A nanobody against the addiction module toxin RelE

The starting design was a 118-residue nanobody directed at the bacterial toxin RelE. Nothing was tested at the bench: all structures and binding effects are model predictions.

Target sequence: MKKQQPQTRAKIAHNVKLLRQHGNKLGMPHSKSLGLGLYELRIRGKEELRFFYCFTSQRTIHLLHAFKKKTLQTPQKELDLALRRMKV

Starting nanobody: QVQLQESGGGLVQPGGSLRLSCAASGSISSFNLMGWYRQVPGKERELVATISRGGVSLFADSARGRFTISRGNAKNTVYLQMNNLKPEDTAVYYCWSRDLDTDYPDTWGQGTQVTVSS

Folding the sequences together gives this model.
């Protein structure tokens, strides 16, 4: 039980709800387009969460990868995993 | 701050090949995307290909199968190999870079003309 992160779970649910409501129009500061239909959802808080996602041809949100960002730099492995999943 | 310099554009016959190069200099994030856009006069720029520092690439449908993209190791150079060129590939090609760790605007090169004449 991640008792010390109930605020984090609430922020995740809130940001996913915003993404479902706004789709590709969500924009900064919540989402950043990375080109070729790849997007990064940003959840700020005590721990910085990042979600890479894209949209299917039916405008459904496809979550590709999620990770905790501990520095200002995005770990290369996390980006590359999302990119590979997007190609399939 | 990143600066981009393109080279390798020119005139080529249909079916020919060109190799574009883009050298990045300045302060470069370790997790940037680099790639190429192109623009035909009267139309918006379109993304052609992008590549991560780890070498994972994505291509627009118009480029898939004919173009390849690669990065030089230590020099932060990106190459676009364009094969089997067609007249519709005629455009100004722009090198492009995005810093994934900041919200700074994208960086663009000055552009290099590629002309495929029949």
């Amino acid at each position: 039980m991640k008792k010390q992160q109930p605020q984090t779970r609430a922020k995740i649910a809130h940001n996913v709800k915003l993404l479902r409501q706004h789709g590709n129009k969500l924009g900064m500061p919540h989402s950043k387009s990375l080109g070729l239909g790849l997007y990064e959802l940003r959840i700020r808080g005590k721990e910085e969460l990042r979600f890479f996602y894209c949209f299917t041809s039916q405008r459904t949100i496809h979550l590709l990868h999620a990770f905790k960002k501990k520095t200002l730099q995005t770990p290369q492995k996390e980006l590359d995993l999302a990119l590979r999943r997007m190609k399939v | 701050q990143v600066q981009l310099q393109e080279s390798g554009g020119g005139l080529v016959q249909p079916g020919g090949s060109l190799r574009l190069s883009c050298a990045a200099s300045g302060s470069i994030s370790s997790f940037n995307l680099m790639g190429w856009y192109r623009q035909v006069p009267g139309k918006e720029r379109e993304l052609v290909a992008t590549i991560s520092r780890g070498g994972v690439s994505l291509f627009a449908d118009s480029a898939r199968g004919r173009f390849t993209i690669s990065r030089g190791n230590a020099k932060n150079t990106v190459y676009l190999q364009m094969n089997n060129l067609k007249p519709e590939d005629t455009a100004v090609y722009y090198c492009w870079s995005r810093d994934l760790d900041t919200d700074y605007p994208d960086t663009w090169g000055q552009g290099t003309q590629v002309t495929v004449s029949s």

Numbering is sequential along each chain, not by an antibody scheme. The nanobody's CDR2 lay along a target helix, with Ser52 hydrogen-bonded to target Asp80, and framework Leu47 rested on target Gly35 and Leu36. CDR1 met the target's Gln73 to Gln76 stretch. CDR3 covered the target's Lys32 to Leu34 strand and formed salt bridges from Asp101 to target Lys69 and from Asp103 to target Arg42. Each design below was made from, and compared with, the best so far, called the reference.

1. S30D and L100F changed CDR1 Ser30, which grazed target Gln73 and Gln76, and CDR3 Leu100, which packed against target Leu34 and Leu79. The design scored below the start. It had no reliable pose, though a rigid ring may fit poorly between those leucines.

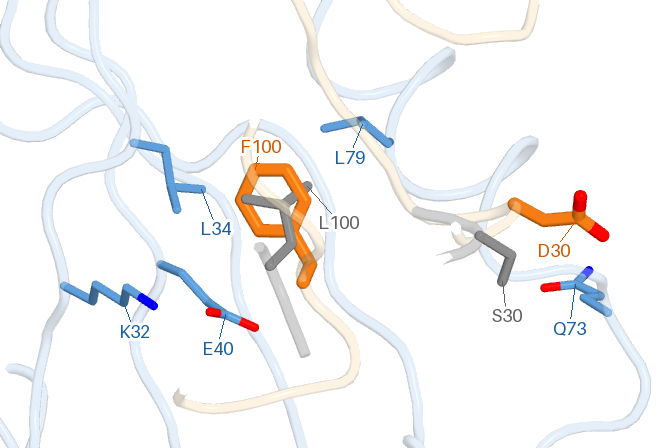
L100F and S30D near target Lys32, Leu34, Gln73 and Leu79, with old side chains gray, new ones orange and target residues blue. In every panel, a dashed line is a polar contact in that particular model; a bond that most other predictions lack is treated as absent in the text.

2. R98N and D99G altered CDR3, where Arg98 lay on target Lys32 and Leu34 and bonded to the Ser33 backbone, and Asp99's backbone bonded to target Lys32. Predicted affinity held about level, so the reference stayed. Asn98 hydrogen-bonded to target Lys32, while Asp101 lost its bonds to target Thr74. Gains and losses may have cancelled.

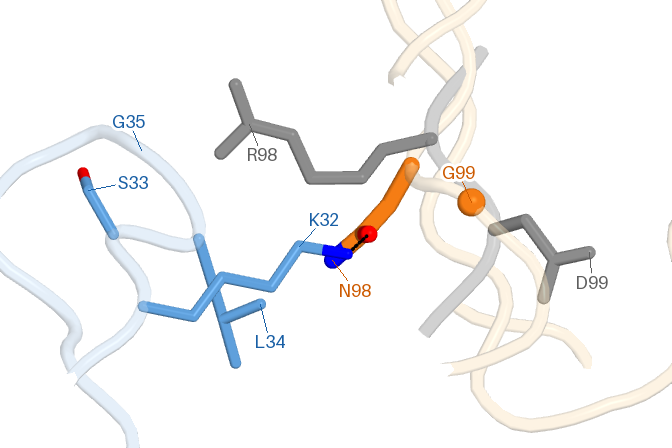
R98N and D99G beside target Lys32, Ser33 and Leu34.

3. V56L and S57V replaced CDR2 Val56, which sat against target Asp80, Leu83 and Arg84, and Ser57, whose backbone bonded to target Lys87. The result was a predicted loss. The model could not place the nanobody confidently; larger side chains may crowd the helix.

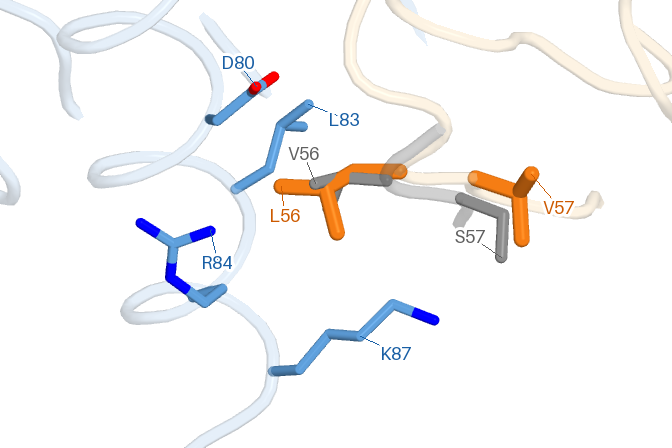
V56L and S57V by target Asp80, Leu83, Arg84 and Lys87.

4. R53Q and L100M changed CDR2 Arg53, which brushed target Gln76, and Leu100, on target Leu34 and Leu79. Predicted affinity rose, and this became the reference. Met100 packed against target Leu34 and Phe52 and made a backbone bond to target Arg50, while Gln53 stayed peripheral. Methionine's flexible reach may suit this hydrophobic patch, though either substitution could have helped.

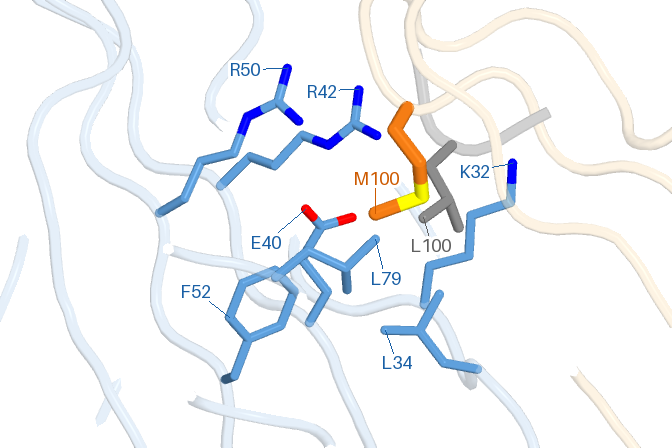
L100M among target Leu34, Arg50, Phe52 and Leu79.

5. F31N and S57T replaced CDR1 Phe31, then resting on target Thr74, Pro75, Gln76 and Leu79, and Ser57, bonded to target Lys87. This design was less likely to bind, by the model. Asn31 bonded to the target Thr74 backbone, and Thr57 made no lasting contact. One new hydrogen bond probably could not repay the lost packing and the lost bond to the helix.

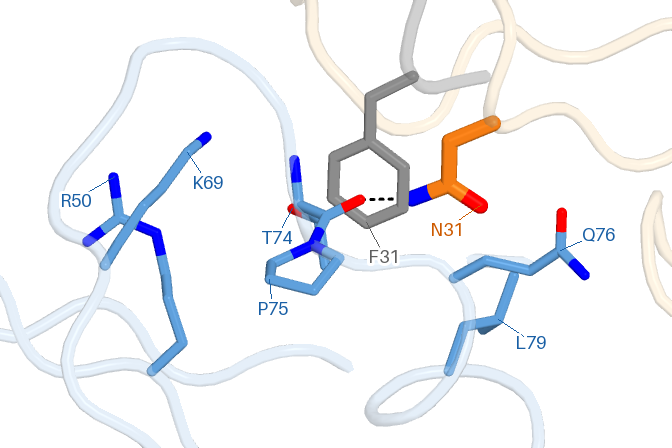
F31N near target Thr74, Pro75, Gln76 and Leu79.

6. L33F enlarged CDR1 Leu33, which touched target Leu34, and S57T again altered the partner of target Lys87. The pair scored below the reference, with no dependable pose. Crowding by the ring or by threonine's branch was plausible.

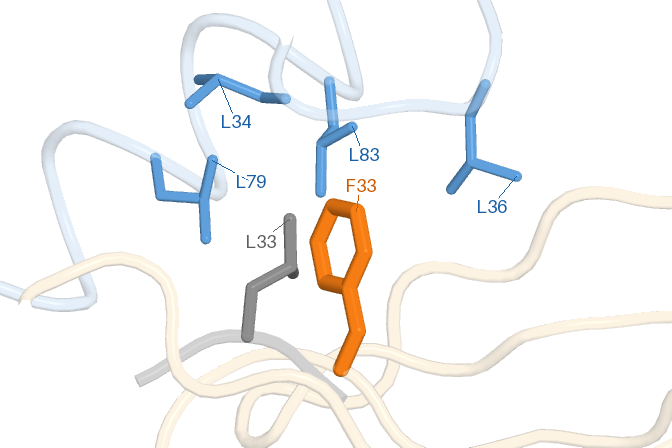
L33F beside target Leu34, Leu36, Leu79 and Leu83.

7. G54Y and R98E changed CDR2 Gly54, at the edge of target Gln76 and Asp80, and Arg98, which lay on target Leu34 and close to the like charge of target Lys32. Predicted affinity fell sharply, and no convincing pose emerged. An acid might be expected to suit the lysine, but any benefit may have been outweighed by tyrosine crowding the helix or by lost packing.

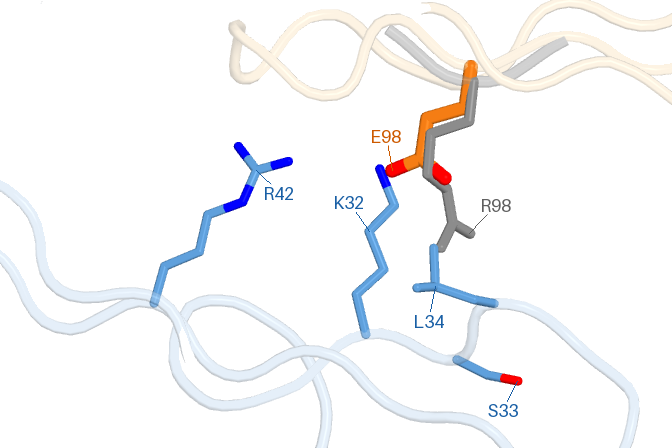
R98E, laid onto the reference pose, near target Lys32, Ser33, Leu34 and Arg42.

8. M100I and T102S changed CDR3 Met100, on target Leu34 and Phe52, and Thr102, whose backbone bonded to target Arg42. A predicted loss followed. Ile100 kept that packing and added target Leu79, and Ser102's backbone bonded to target Lys32. Ser57 lost its bond to target Lys87, but the contacts did not clearly explain the result.

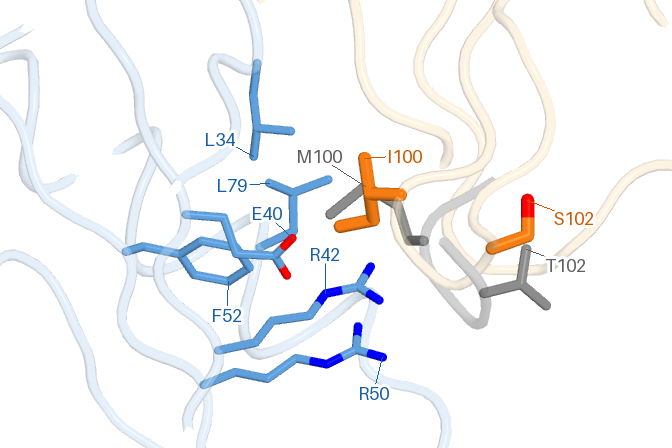
M100I and T102S around target Leu34, Arg42, Phe52 and Leu79.

9. F31M and G54N replaced Phe31, on target Thr74 to Gln76 and Leu79, and Gly54, near target Gln76 and Asp80. The design scored far below the reference and could not be placed with confidence. Methionine lacks the ring's flat face, and the CDR2 turn may need glycine's backbone freedom.

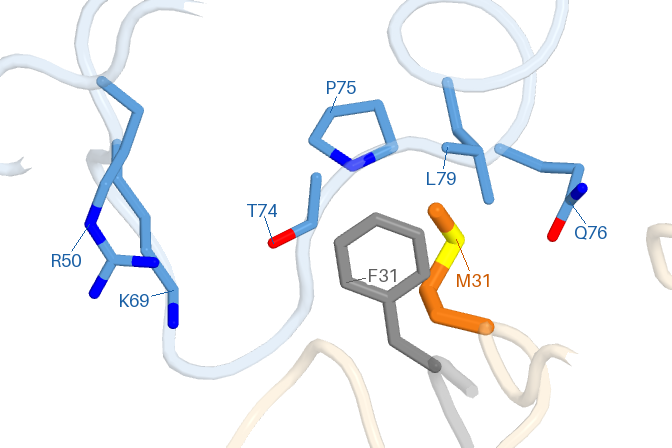
F31M near target Thr74, Pro75, Gln76 and Leu79.

10. F31G removed the same ring, and R98D shortened Arg98, which lay over target Lys32 and Leu34. The predicted loss was large. No trustworthy pose remained, perhaps because packing was stripped from two loops at once.

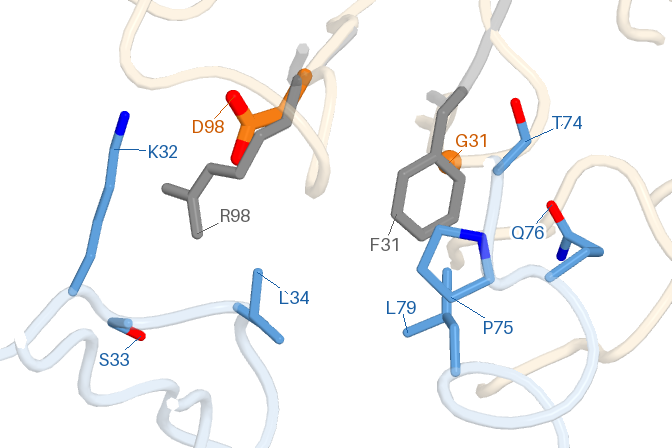
F31G and R98D, laid onto the reference pose, with target Lys32, Leu34, Pro75 and Leu79.

11. M100F and T102W put rings in place of Met100, on target Leu34 and Phe52, and Thr102, bonded to target Arg42. Predicted affinity dropped. As in design 1, phenylalanine at 100 came with an uncertain pose, suggesting limited room, although tryptophan could also have interfered.

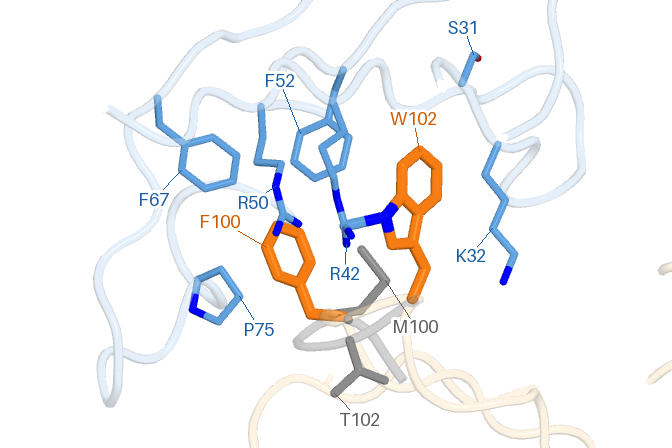
M100F and T102W near target Lys32, Arg42, Arg50 and Phe52.

12. F59L changed CDR2 Phe59, which skimmed target Leu36, and R98M changed Arg98, on target Lys32 and Leu34. The model rated this design more likely to bind, and it became the reference. Met98 kept the packing but not the bond to target Ser33. Leu59 remained marginal, while its neighbor Leu58 regained target Leu36. Removing a positive charge beside the lysine while keeping a long side chain may have helped, though the substitutions were not separated.

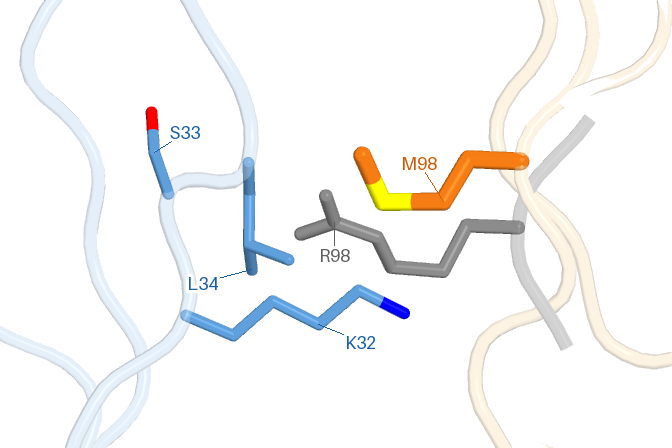
R98M against target Lys32, Ser33 and Leu34.

13. S29E changed CDR1 Ser29, which had no stable target contact, and T102S changed Thr102, by then only brushing target Lys32. The predicted gain was large, and both were carried forward. Neither new residue held a contact. Met100 picked up target Lys32, Phe52 and Thr74, while Phe31 left target Thr74, Pro75 and Gln76. The loops may have resettled, but the cause was unclear, especially as T102S had also been part of the loss in design 8.

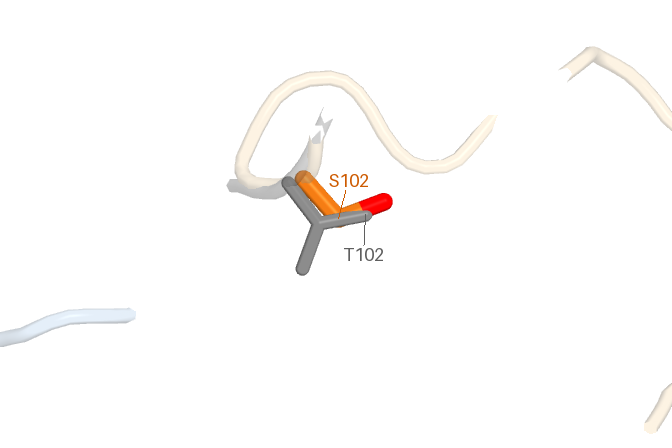
T102S, with no target residue close enough to draw.

14. L58I and D101H altered two well-connected residues. CDR2 Leu58 packed on target Leu36, Leu83, Met86 and Lys87, and CDR3 Asp101 paired with target Lys69 and hydrogen-bonded to target Thr74. Predicted affinity fell steeply, leaving no credible pose. Histidine lacks the negative charge for that salt bridge, and isoleucine's earlier branch may fit the helix poorly.

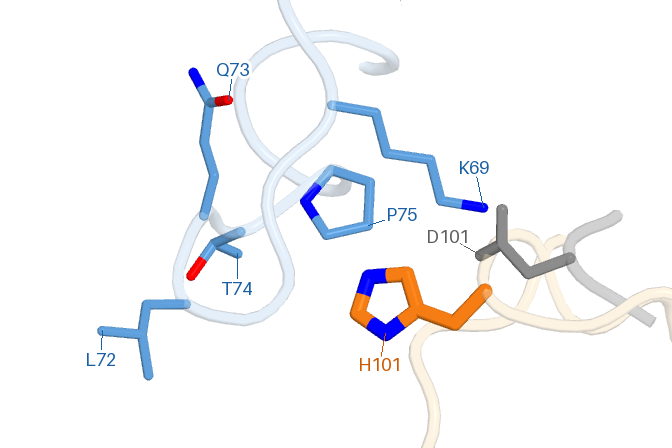
D101H by target Lys69, Leu72, Gln73 and Thr74.

15. I28L in CDR1 and Y104D in CDR3 changed residues with no persistent target contact. The design scored about level with the reference, which was kept. Neither replacement engaged the target, probably explaining the indifference.

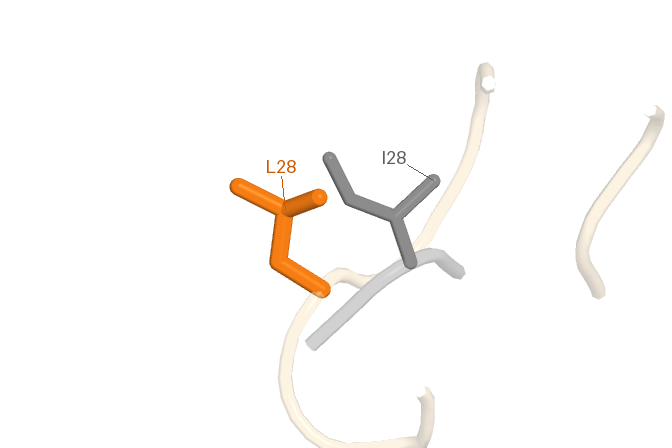
I28L, with no target residue within drawing range.

16. G54Q and D101S replaced Gly54, beside target Gln76 and Asp80, and Asp101, the partner of target Lys69 and Thr74. This design was far less likely to bind, by the model, and its placement was uncertain. Serine cannot form the salt bridge, and glutamine may have strained CDR2.

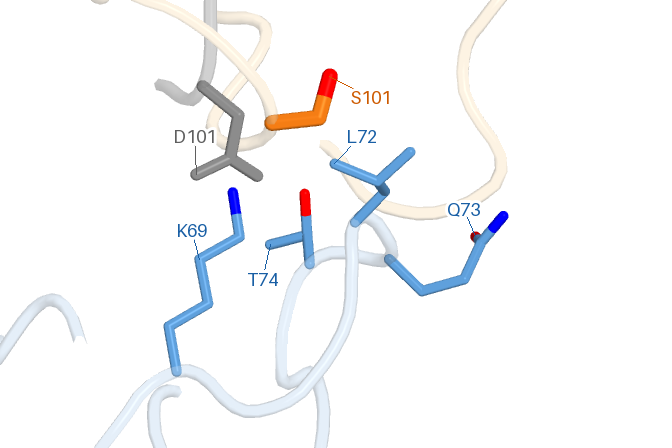
D101S near target Lys69, Leu72, Gln73 and Thr74.

17. L33F and G54R enlarged Leu33, then on target Leu34 and Leu79, and Gly54, near target Gln76 and Asp80. The design scored far below the reference. Phe33 added target Leu83, Arg54 packed on target Gln76 and Asp80, and Met100 exchanged target Lys32 for Leu79. The added contacts did not explain the loss; strain from the extra bulk was possible.

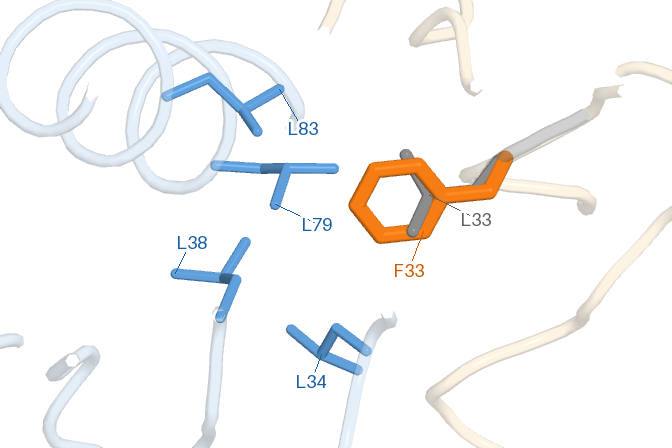
L33F among target Leu34, Leu38, Leu79 and Leu83.

18. L59F restored the ring at a position skimming target Leu36, and D101E lengthened Asp101, bonded to target Lys69 and Thr74. A large predicted loss resulted. Glu101 formed its salt bridge with target Arg50 instead and lost the hydrogen bonds to target Thr74, while Leu58 lost target Lys87. Aspartate's length probably mattered as well as its charge, though L59F may have contributed.

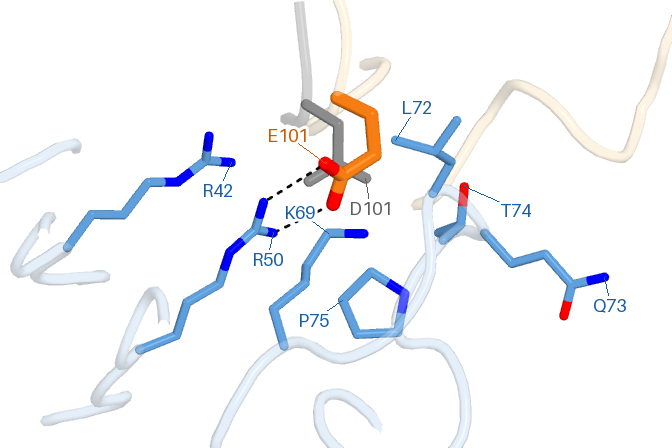
D101E with target Arg50, Lys69 and Thr74.

The best overall was design 13, carrying S29E, R53Q, F59L, R98M, L100M and T102S. It scored far above the start, with a moderately confident predicted interface.

Final nanobody: QVQLQESGGGLVQPGGSLRLSCAASGSIESFNLMGWYRQVPGKERELVATISQGGVSLLADSARGRFTISRGNAKNTVYLQMNNLKPEDTAVYYCWSMDMDSDYPDTWGQGTQVTVSS

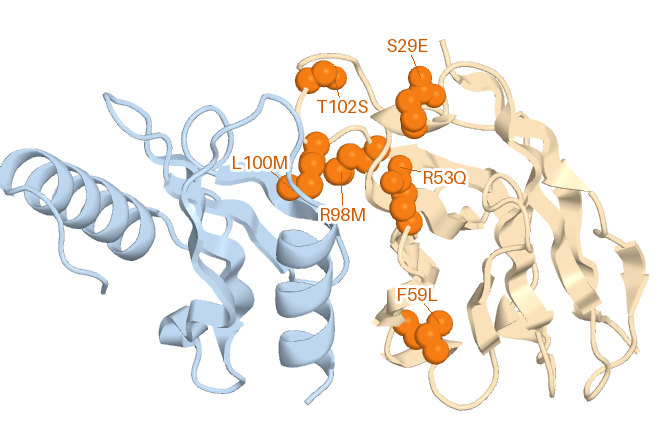
The final complex, with the target pale blue, the nanobody pale orange and the changed side chains as orange spheres.

The predictions favor aliphatic cover for the target's hydrophobic patch: nanobody Leu33 on target Leu34 and Leu79, Leu47 on target Leu36, and flexible, uncharged Met98 and Met100 around target Lys32 and Leu34, with Met100 reaching target Phe52. Along the target's Asp80 to Lys87 helix they favor nanobody Val56 and Leu58 for packing, with small Ser52 and Ser57 supplying hydrogen bonds. At nanobody position 101 they favor aspartate, whose short acidic side chain suits target Lys69 and Thr74.

Because substitutions came in pairs, the warnings are tentative. In the nanobody, the predictions disfavor replacing Gly54 or Asp101, aromatic rings at 33 or 100, branched residues at 57 and acids at 98. They also favor keeping Phe31, although it was no longer a main contact in the final design.